Engineer: The target is a PRC-barrel domain protein from Cesiribacter andamanensis: MENQWSFLKDLKSTTIHLKDGASGGTLDDIVVDLNTGRLAFYTLKSKGFLGEGIDRAALPPNVLRSQRGDVRIMADTDRLRAAPGTADGWPQQYDSQFVDTLYRHYGYSPDHP

The starting design is an 85-residue minibinder: SDEVFEALEYLSKKFSKIVSKYSKFVASSGKSGSDSYSKLFRLLEKMYDNFIESVEKGELDDDQIFFYIEVFLDLIEKFVESISS

Here is the predicted structure of the unmutated complex.
């Protein structure tokens, strides 16, 4: 296996809420960096708030919060729509530039020990 | 907070049980664990260790910790299901 990512699929569907509390969709898959064991990003299946023809987004874990099973995206919808990994999708093979661009879009640094 | 510590303790107990369940799975299968199951188990261990390290370094707030715990509990459940069938 040369890919440094693993897509952990078919997780328990978790309903997520937008920053304002409205239902935003579900988390679908977890993408894990096999070298570090860190979560690279989540995939979201949206309820149509991303615009026509766009039903998925990549989310760094840094943008998600939970209070007793209430998972919430801590970025507004304009930022989500403009993000890497929304309209353009995400790579299926390890791509550190994609991760760097995704995290920087939301104002985070990639966690590389 | 006390709620975070309780949740982390619960996760720790669940993770300890996965070691026992995986050992029984390997023994009962008549083969050593397959490369795919062994790789997934070691990945879960590495992910858990990284998560705990981040908690200890103060890199995560409480609501992030709760989110990670929910993720780990789901992953553990899926792994246990995979070795039980």
């Amino acid at each position: 296996m040369e890919n440094q990512w693993s897509f952990l699929k078919d997780l328990k569907s978790t309903t997520i809420h937008l920053k304002d509390g409205a239902s935003g969709g579900t988390l679908d898959d977890i993408v894990v960096d096999l070298n570090t064991g860190r979560l690279a990003f989540y995939t979201l299946k949206s309820k149509g708030f991303l615009g026509e023809g766009i039903d998925r987004a990549a989310l760094p874990p840094n943008v998600l919060r939970s209070q007793r099973g209430d998972v919430r995206i801590m970025a507004d919808t304009d930022r989500l729509r403009a993000a890497p990994g929304t309209a353009d999708g995400w790579p299926q093979q390890y791509d550190s530039q994609f991760v760097d661009t995704l995290y920087r879009h939301y104002g985070y640094s990639p966690d590389h020990p | 907070s006390d709620e975070v510590f309780e949740a982390l303790e619960y996760l720790s107990k669940k993770f300890s049980k996965i070691v026992s369940k995986y050992s029984k799975f390997v023994a009962s299968s008549g083969k050593s664990g397959s490369d795919s199951y062994s790789k997934l188990f070691r990945l879960l261990e590495k992910m858990y260790d990284n998560f705990i390290e981040s908690v200890e370094k103060g890199e995560l707030d409480d609501d992030q910790i709760f989110f990670y715990i929910e993720v780990f509990l789901d992953l553990i459940e899926k792994f246990v299901e995979s070795i039980s069938s």

How does it sit?

Analyst: The structures and binding effects here are all predicted, not measured. From binder helix 2, L43 and M47 lie against target V32 and its neighbours. Along helix 3, binder F67 meets target L27, Y42, L64 and V71, while binder L75 meets target L8, L11 and I30. In the loop between these helices, binder D61 forms a salt bridge with target R65.

Engineer: Each design mutates the incumbent, the best binder so far. Binder Q64 touches target R65, and binder D74 touches target L11 and K12, hydrogen-bonding to the latter's backbone. How do Q64->E and D74->I alter recognition?

Analyst: Predicted recognition is about unchanged, so the start stays. E64 gains a salt bridge with target R65, while I74 keeps only target L11. The gain and loss may cancel.

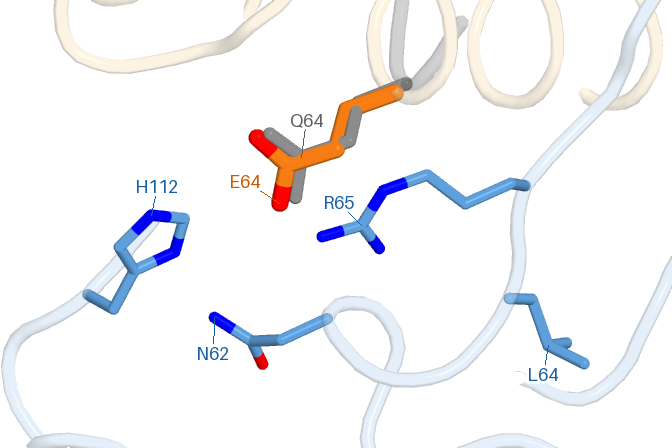
Q64->E, with the old side chain gray, the new one orange, and target N62, L64, R65 and H112 blue. Here and below, any dashes link polar atoms that lie close in one sampled model; the discussion ignores those that don't recur across predictions.

Engineer: Binder Y68 rests on target L39, and binder L75 on target L8, L11 and I30. Any binding benefit from Y68->H with L75->K?

Analyst: None. The pair is a large predicted liability, and no reliable pose emerges. Putting lysine into a hydrophobic patch is a plausible cause, though neither mutation is isolated.

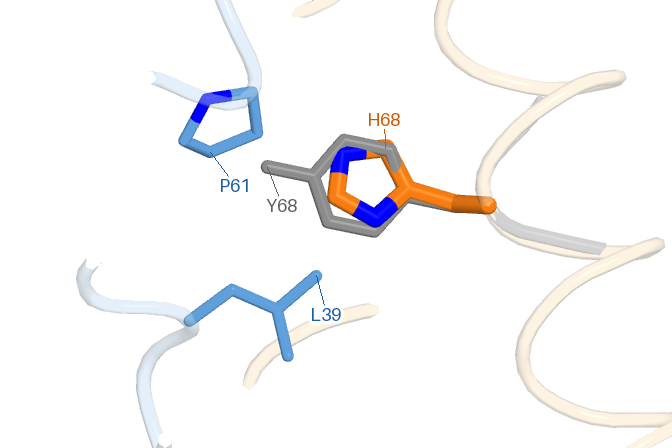
Y68->H, laid onto the earlier design's pose, beside target L39 and P61.

Engineer: Binder V71 touches target Y42. How would you describe the impact of V71->T with L75->E, at that same patch?

Analyst: Strongly negative, the predictions suggest. The binder's placement is uncertain, but making two hydrophobic contact residues polar probably makes them costly to bury.

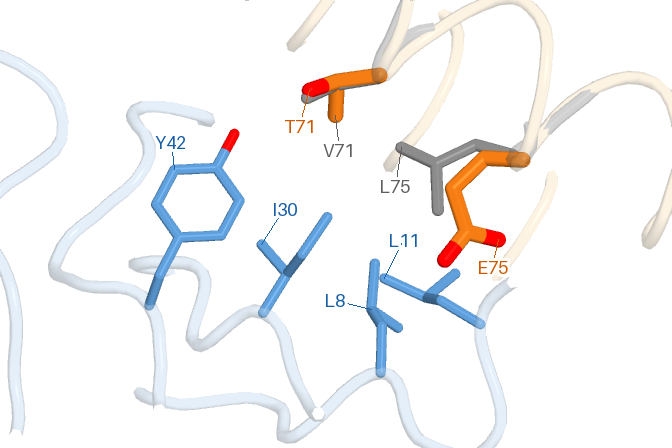
V71->T and L75->E, laid onto the earlier design's pose, near target L8, L11, I30 and Y42.

Engineer: Binder Y68 touches target L39, while binder E77 has no lasting contact. Do Y68->R and E77->K confer improved recognition?

Analyst: Yes, predicted recognition improves greatly, and this becomes the incumbent. R68 still touches target L39, K77 stays unengaged, and binder M47 gains target L8. These contacts hardly explain so large a gain; the added positive charge may contribute.

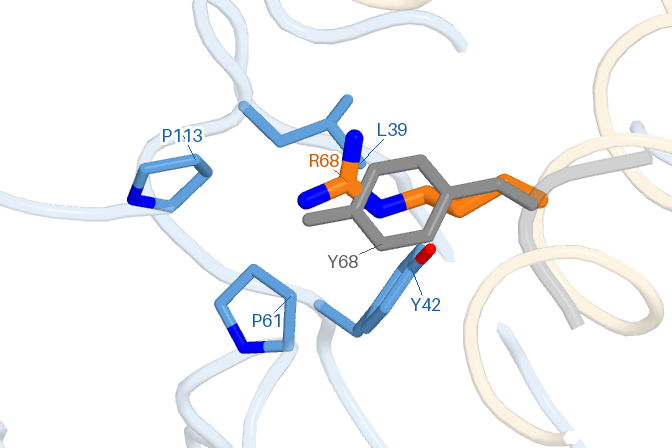
Y68->R beside target L39, Y42, P61 and P113.

Engineer: Binder M47 touches target L8, V32 and G37. Binder K78 touches target D10 and L11, hydrogen-bonding to the former's backbone. Rate M47->S with K78->D for affinity.

Analyst: Strongly negative in the prediction, without a dependable pose. Serine may leave a hydrophobic gap, and aspartate may repel target D10.

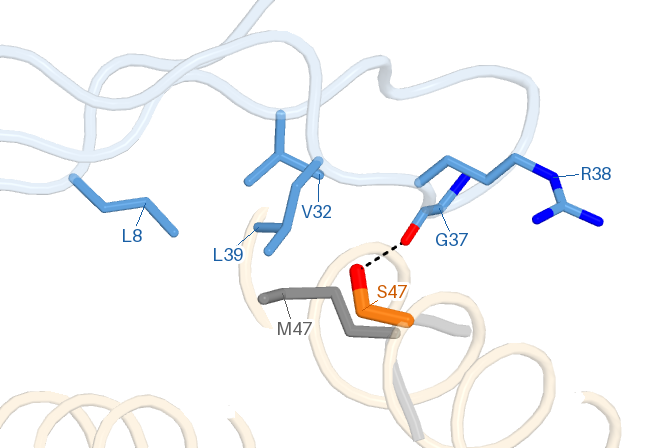
M47->S near target L8, V32 and G37.

Engineer: Binder L40 grazes target L8, and binder R68 touches target L39. How do L40->W and R68->Y alter recognition?

Analyst: Predicted recognition worsens sharply. W40 finds no lasting contact, while Y68 touches target L39 and P61. Since binder K77 remains, this hints that arginine mattered in the earlier gain, but tryptophan could carry its own cost.

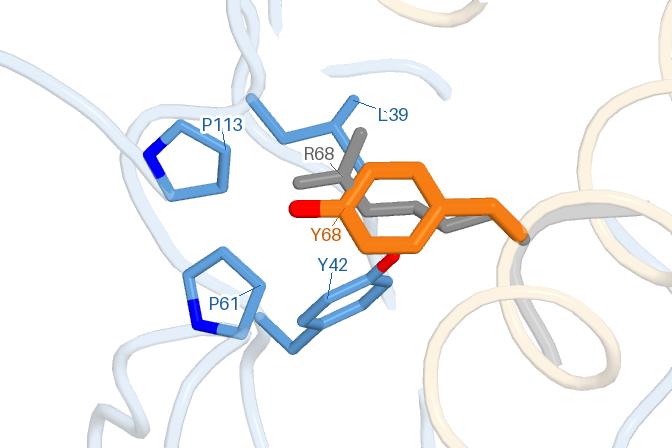
R68->Y beside target L39, Y42, P61 and P113.

Engineer: Binder Q64 lies against target R65. Any binding benefit from Q64->M alone?

Analyst: None. It's a large predicted liability. M64 still touches target R65, but binder D61 and D63 no longer nestle against that arginine, and D63 loses its backbone hydrogen bond with target S66. In this design, methionine seems to unsettle its neighbours.

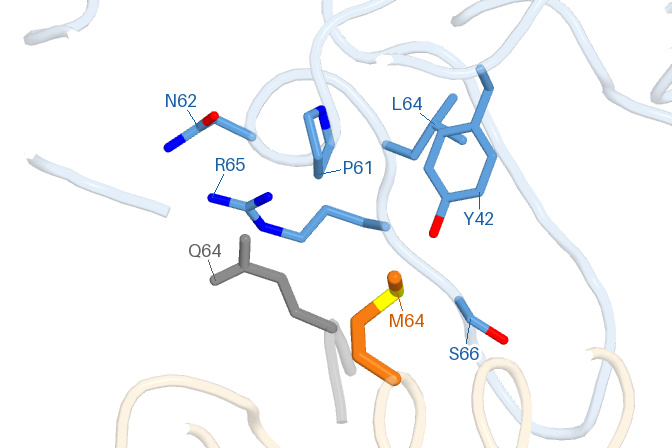
Q64->M near target N62, R65 and S66.

Engineer: Binder N50 touches target G37 and R38, and binder F66 brushes target S66. How would you describe the impact of N50->Y with F66->M?

Analyst: Positive, by prediction, and both are carried forward. Y50 spans target T36, G37, R38 and P113, while M66 still only brushes target S66. Binder S54 also gains target P113, and binder R68 gains target P61. The broad aromatic ring may help, though the two mutations aren't separated.

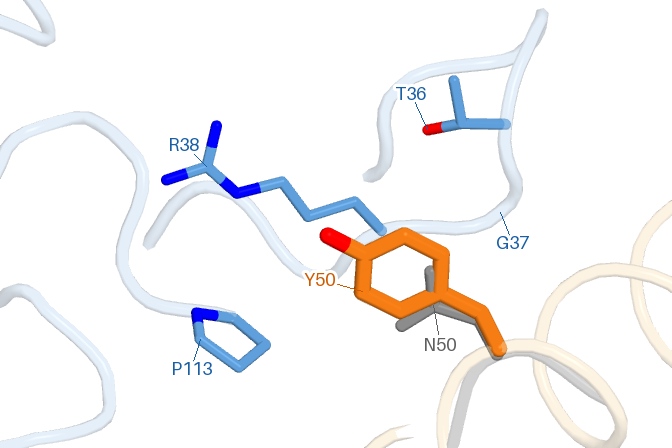
N50->Y against target T36, G37, R38 and P113.

Engineer: Binder L43 touches target L8 and L34, and binder E70 skims target T14 and V71. Do L43->V and E70->I confer improved recognition?

Analyst: No, predicted recognition worsens. V43 touches target L8, V32 and L34, and I70 makes only glancing contacts. Binder M47, D63 and R68 lose their contacts with target G37, S66 and P61 respectively. Both new side chains are beta-branched, which helices tend to disfavor, so the fit may shift.

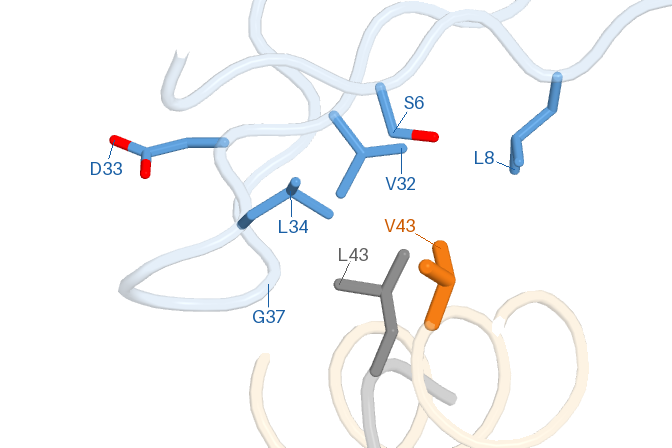
L43->V near target L8, V32 and L34.

Engineer: Binder E59, in the loop, touches target P113 and makes a backbone hydrogen bond to target H112. Rate E59->A together with E70->M, at that lightly engaged position, for affinity.

Analyst: Null, as modelled, so the incumbent stays. A59 keeps target P113 without the hydrogen bond, and binder L60 loses that proline. M70 settles against target V71, perhaps offsetting those losses.

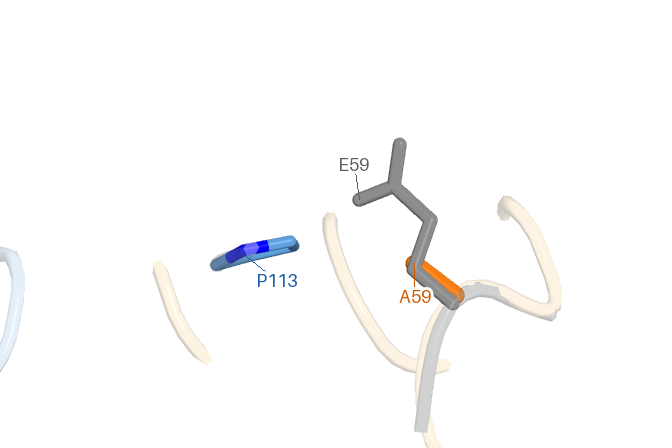
E59->A beside target P113.

Engineer: Binder Y50 covers target T36, G37, R38 and P113. How does Y50->M alter recognition?

Analyst: Predicted recognition worsens greatly. M50 keeps target T36, G37 and R38 but misses P113. This lone mutation isolates the tyrosine's value: its ring probably bridges two separate stretches of the target in a way flexible methionine doesn't.

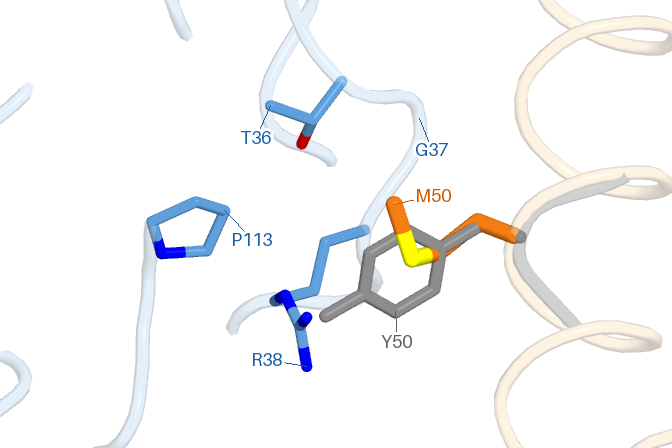
Y50->M against target T36, G37, R38 and P113.

Engineer: Binder R68 now touches target P61 and hydrogen-bonds to the backbone of target P113. Any binding benefit from R68->Y with Y50->I, at that bridging position?

Analyst: None. It's a major predicted liability. I50 reaches only target R38, and Y68 only target L39. Both positions let go of target P113, as does binder L60, which likely accounts for much of the drop.

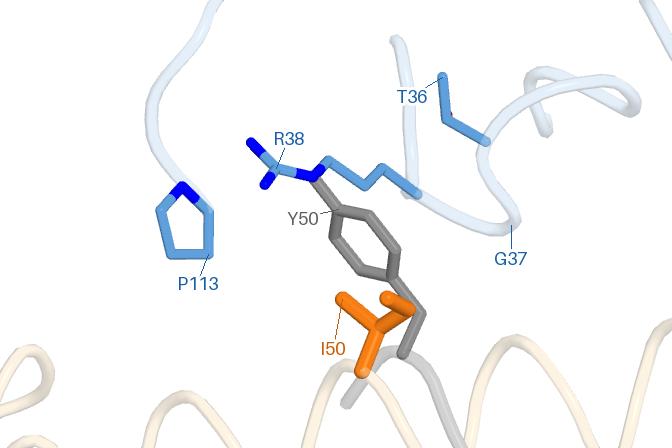
Y50->I near target T36, G37, R38 and P113.

Engineer: Binder D63, early in helix 3, touches target R65 and S66, with a backbone hydrogen bond to that serine and another hydrogen bond to target Q67. How would you describe the impact of D63->G?

Analyst: Positive for predicted binding, giving a new incumbent. G63 keeps just the backbone bond. Binder D61 now lies against target R65, binder F67 reaches target S66, and binder E70 hydrogen-bonds to that serine. Removing the side chain may let the helix sit more snugly.

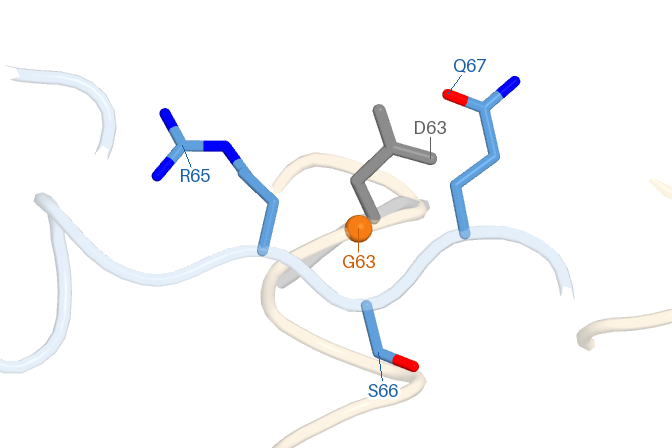
D63->G beside target R65, S66 and Q67.

Engineer: Binder D61 has its salt bridge with target R65, and binder D74 still holds target L11 and K12. Do D61->N and D74->T confer improved recognition?

Analyst: No, modelled recognition worsens. N61 touches target R65 without the salt bridge, and T74 only grazes target L11 and S13, giving up the bond to the target K12 backbone. Binder E70 also loses its bond to target S66. Any of these lost polar links could contribute.

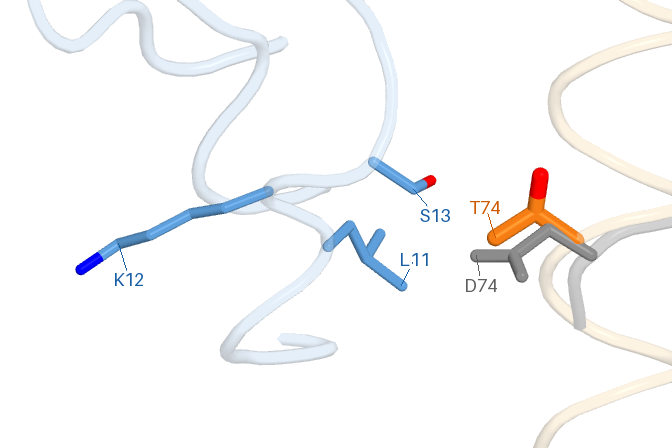
D74->T near target L11, K12 and S13.

Engineer: Binder Q64 still touches target R65, while binder I76 has no consistent target contact. Rate Q64->M with I76->F for affinity.

Analyst: Null, by prediction, and neither is kept. M64 touches target R65 and H112, and F76 stays unengaged. The backbone bond to target S66 survives this time, so the incumbent's newer residues, perhaps G63, may accommodate methionine.

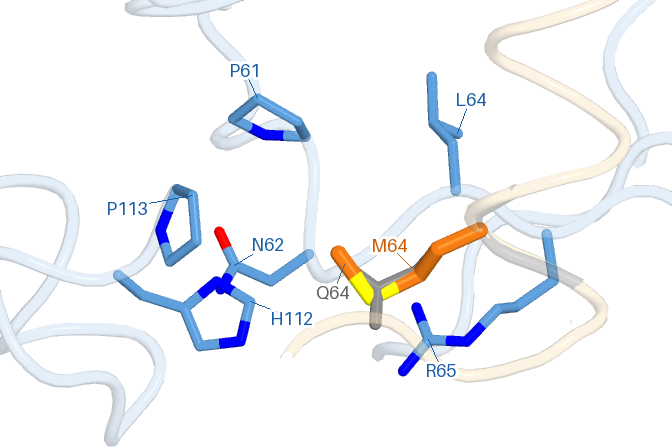
Q64->M near target R65, H112 and P113.

Engineer: Binder S84, late in helix 3, also lacks a stable contact. How does S84->N, paired with Q64->M beside target R65, alter recognition?

Analyst: Predicted recognition is essentially unchanged, and the incumbent stays. M64 reaches target N62, R65 and H112, while N84 finds no lasting partner. Methionine again seems tolerated in this setting, but its wider contacts bring no evident gain.

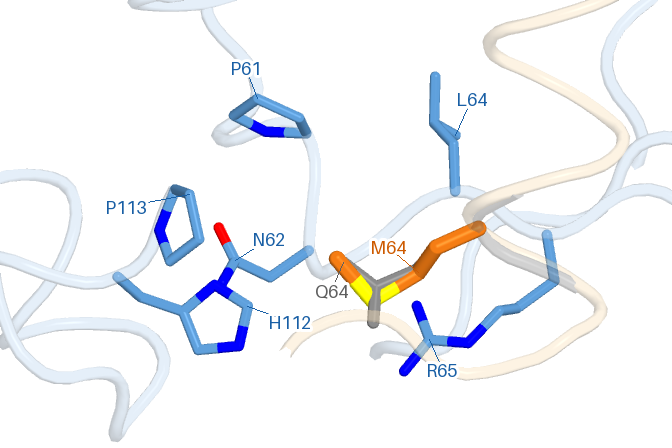
Q64->M near target N62, R65 and H112.

Engineer: Binder E59 touches target P113, and binder V71 now touches target I30. Any binding benefit from E59->V with V71->Y?

Analyst: None. It's a large predicted liability. V59 keeps target P113 and Y71 touches target I30 and Y42, but binder R68 loses target P61. Tyrosine may be too bulky here, or valine may suit the loop poorly; the contacts don't settle it.

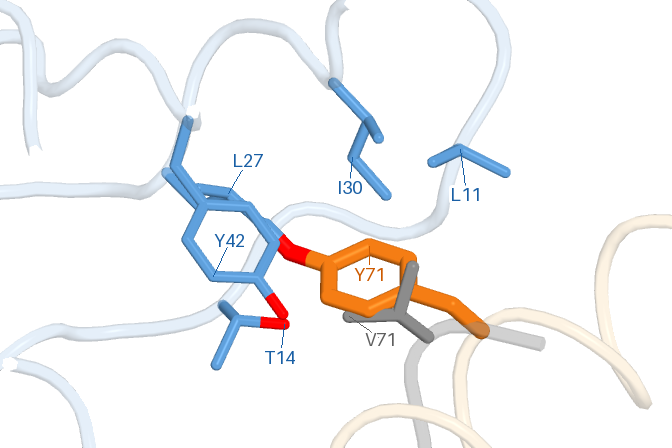
V71->Y among target L11, L27, I30 and Y42.

Engineer: Binder E70 hydrogen-bonds to target S66. How would you describe the impact of E70->M alone?

Analyst: Negative for predicted binding. M70 trades that bond for contact with target V71, and binder R68 loses target P61. When this mutation accompanied E59->A, there was no such bond to lose, which may explain the difference.

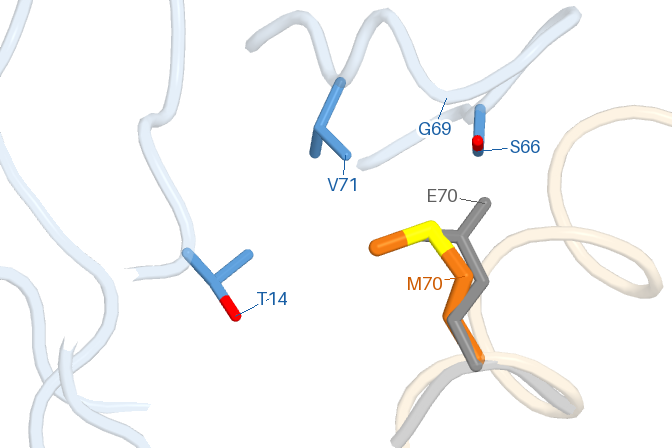
E70->M near target T14, S66, G69 and V71.

Engineer: Which design is best overall?

Analyst: The one carrying N50->Y, D63->G, F66->M, Y68->R and E77->K: SDEVFEALEYLSKKFSKIVSKYSKFVASSGKSGSDSYSKLFRLLEKMYDYFIESVEKGELDDGQIMFRIEVFLDLIKKFVESISS

It is predicted to bind far better than the start, with a confidently modelled interface.

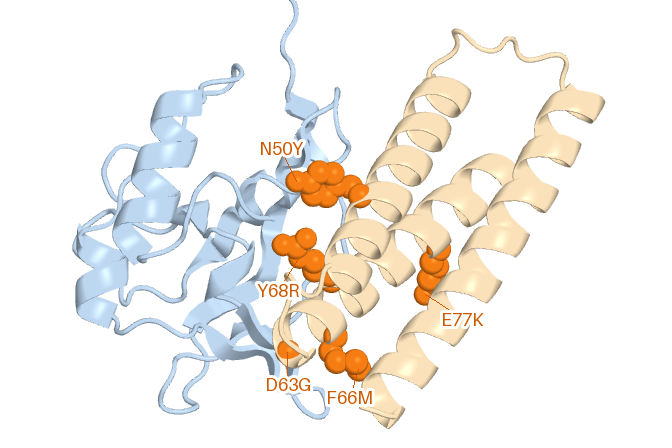
The whole final complex, with the target pale blue, the binder pale orange, and side chains that differ from the start as orange spheres.

Engineer: What does this target want from a binder?

Analyst: The predictions favor a hydrophobic centre, with binder L43, M47, V71 and L75 covering target L8, L11, I30, V32 and L34. Binder F67, never varied, adds contact around target Y42. They also favor holding target P113, through an aromatic ring at binder position 50 and probably arginine at 68.

Around that centre, they favor glycine at binder position 63, keeping its backbone bond to target S66, and glutamate at 70 to hydrogen-bond to the same serine. Aspartates at binder positions 61 and 74 appear to suit target R65 and the target K12 backbone.

They disfavor replacing binder Y50 with a nonaromatic side chain, and methionine at binder position 64 is neutral at best. On the less certain evidence of paired mutations, the binder should also avoid charge at 75, shorter side chains at 43 and 47, bulk or polarity at 71, and an acid at 78.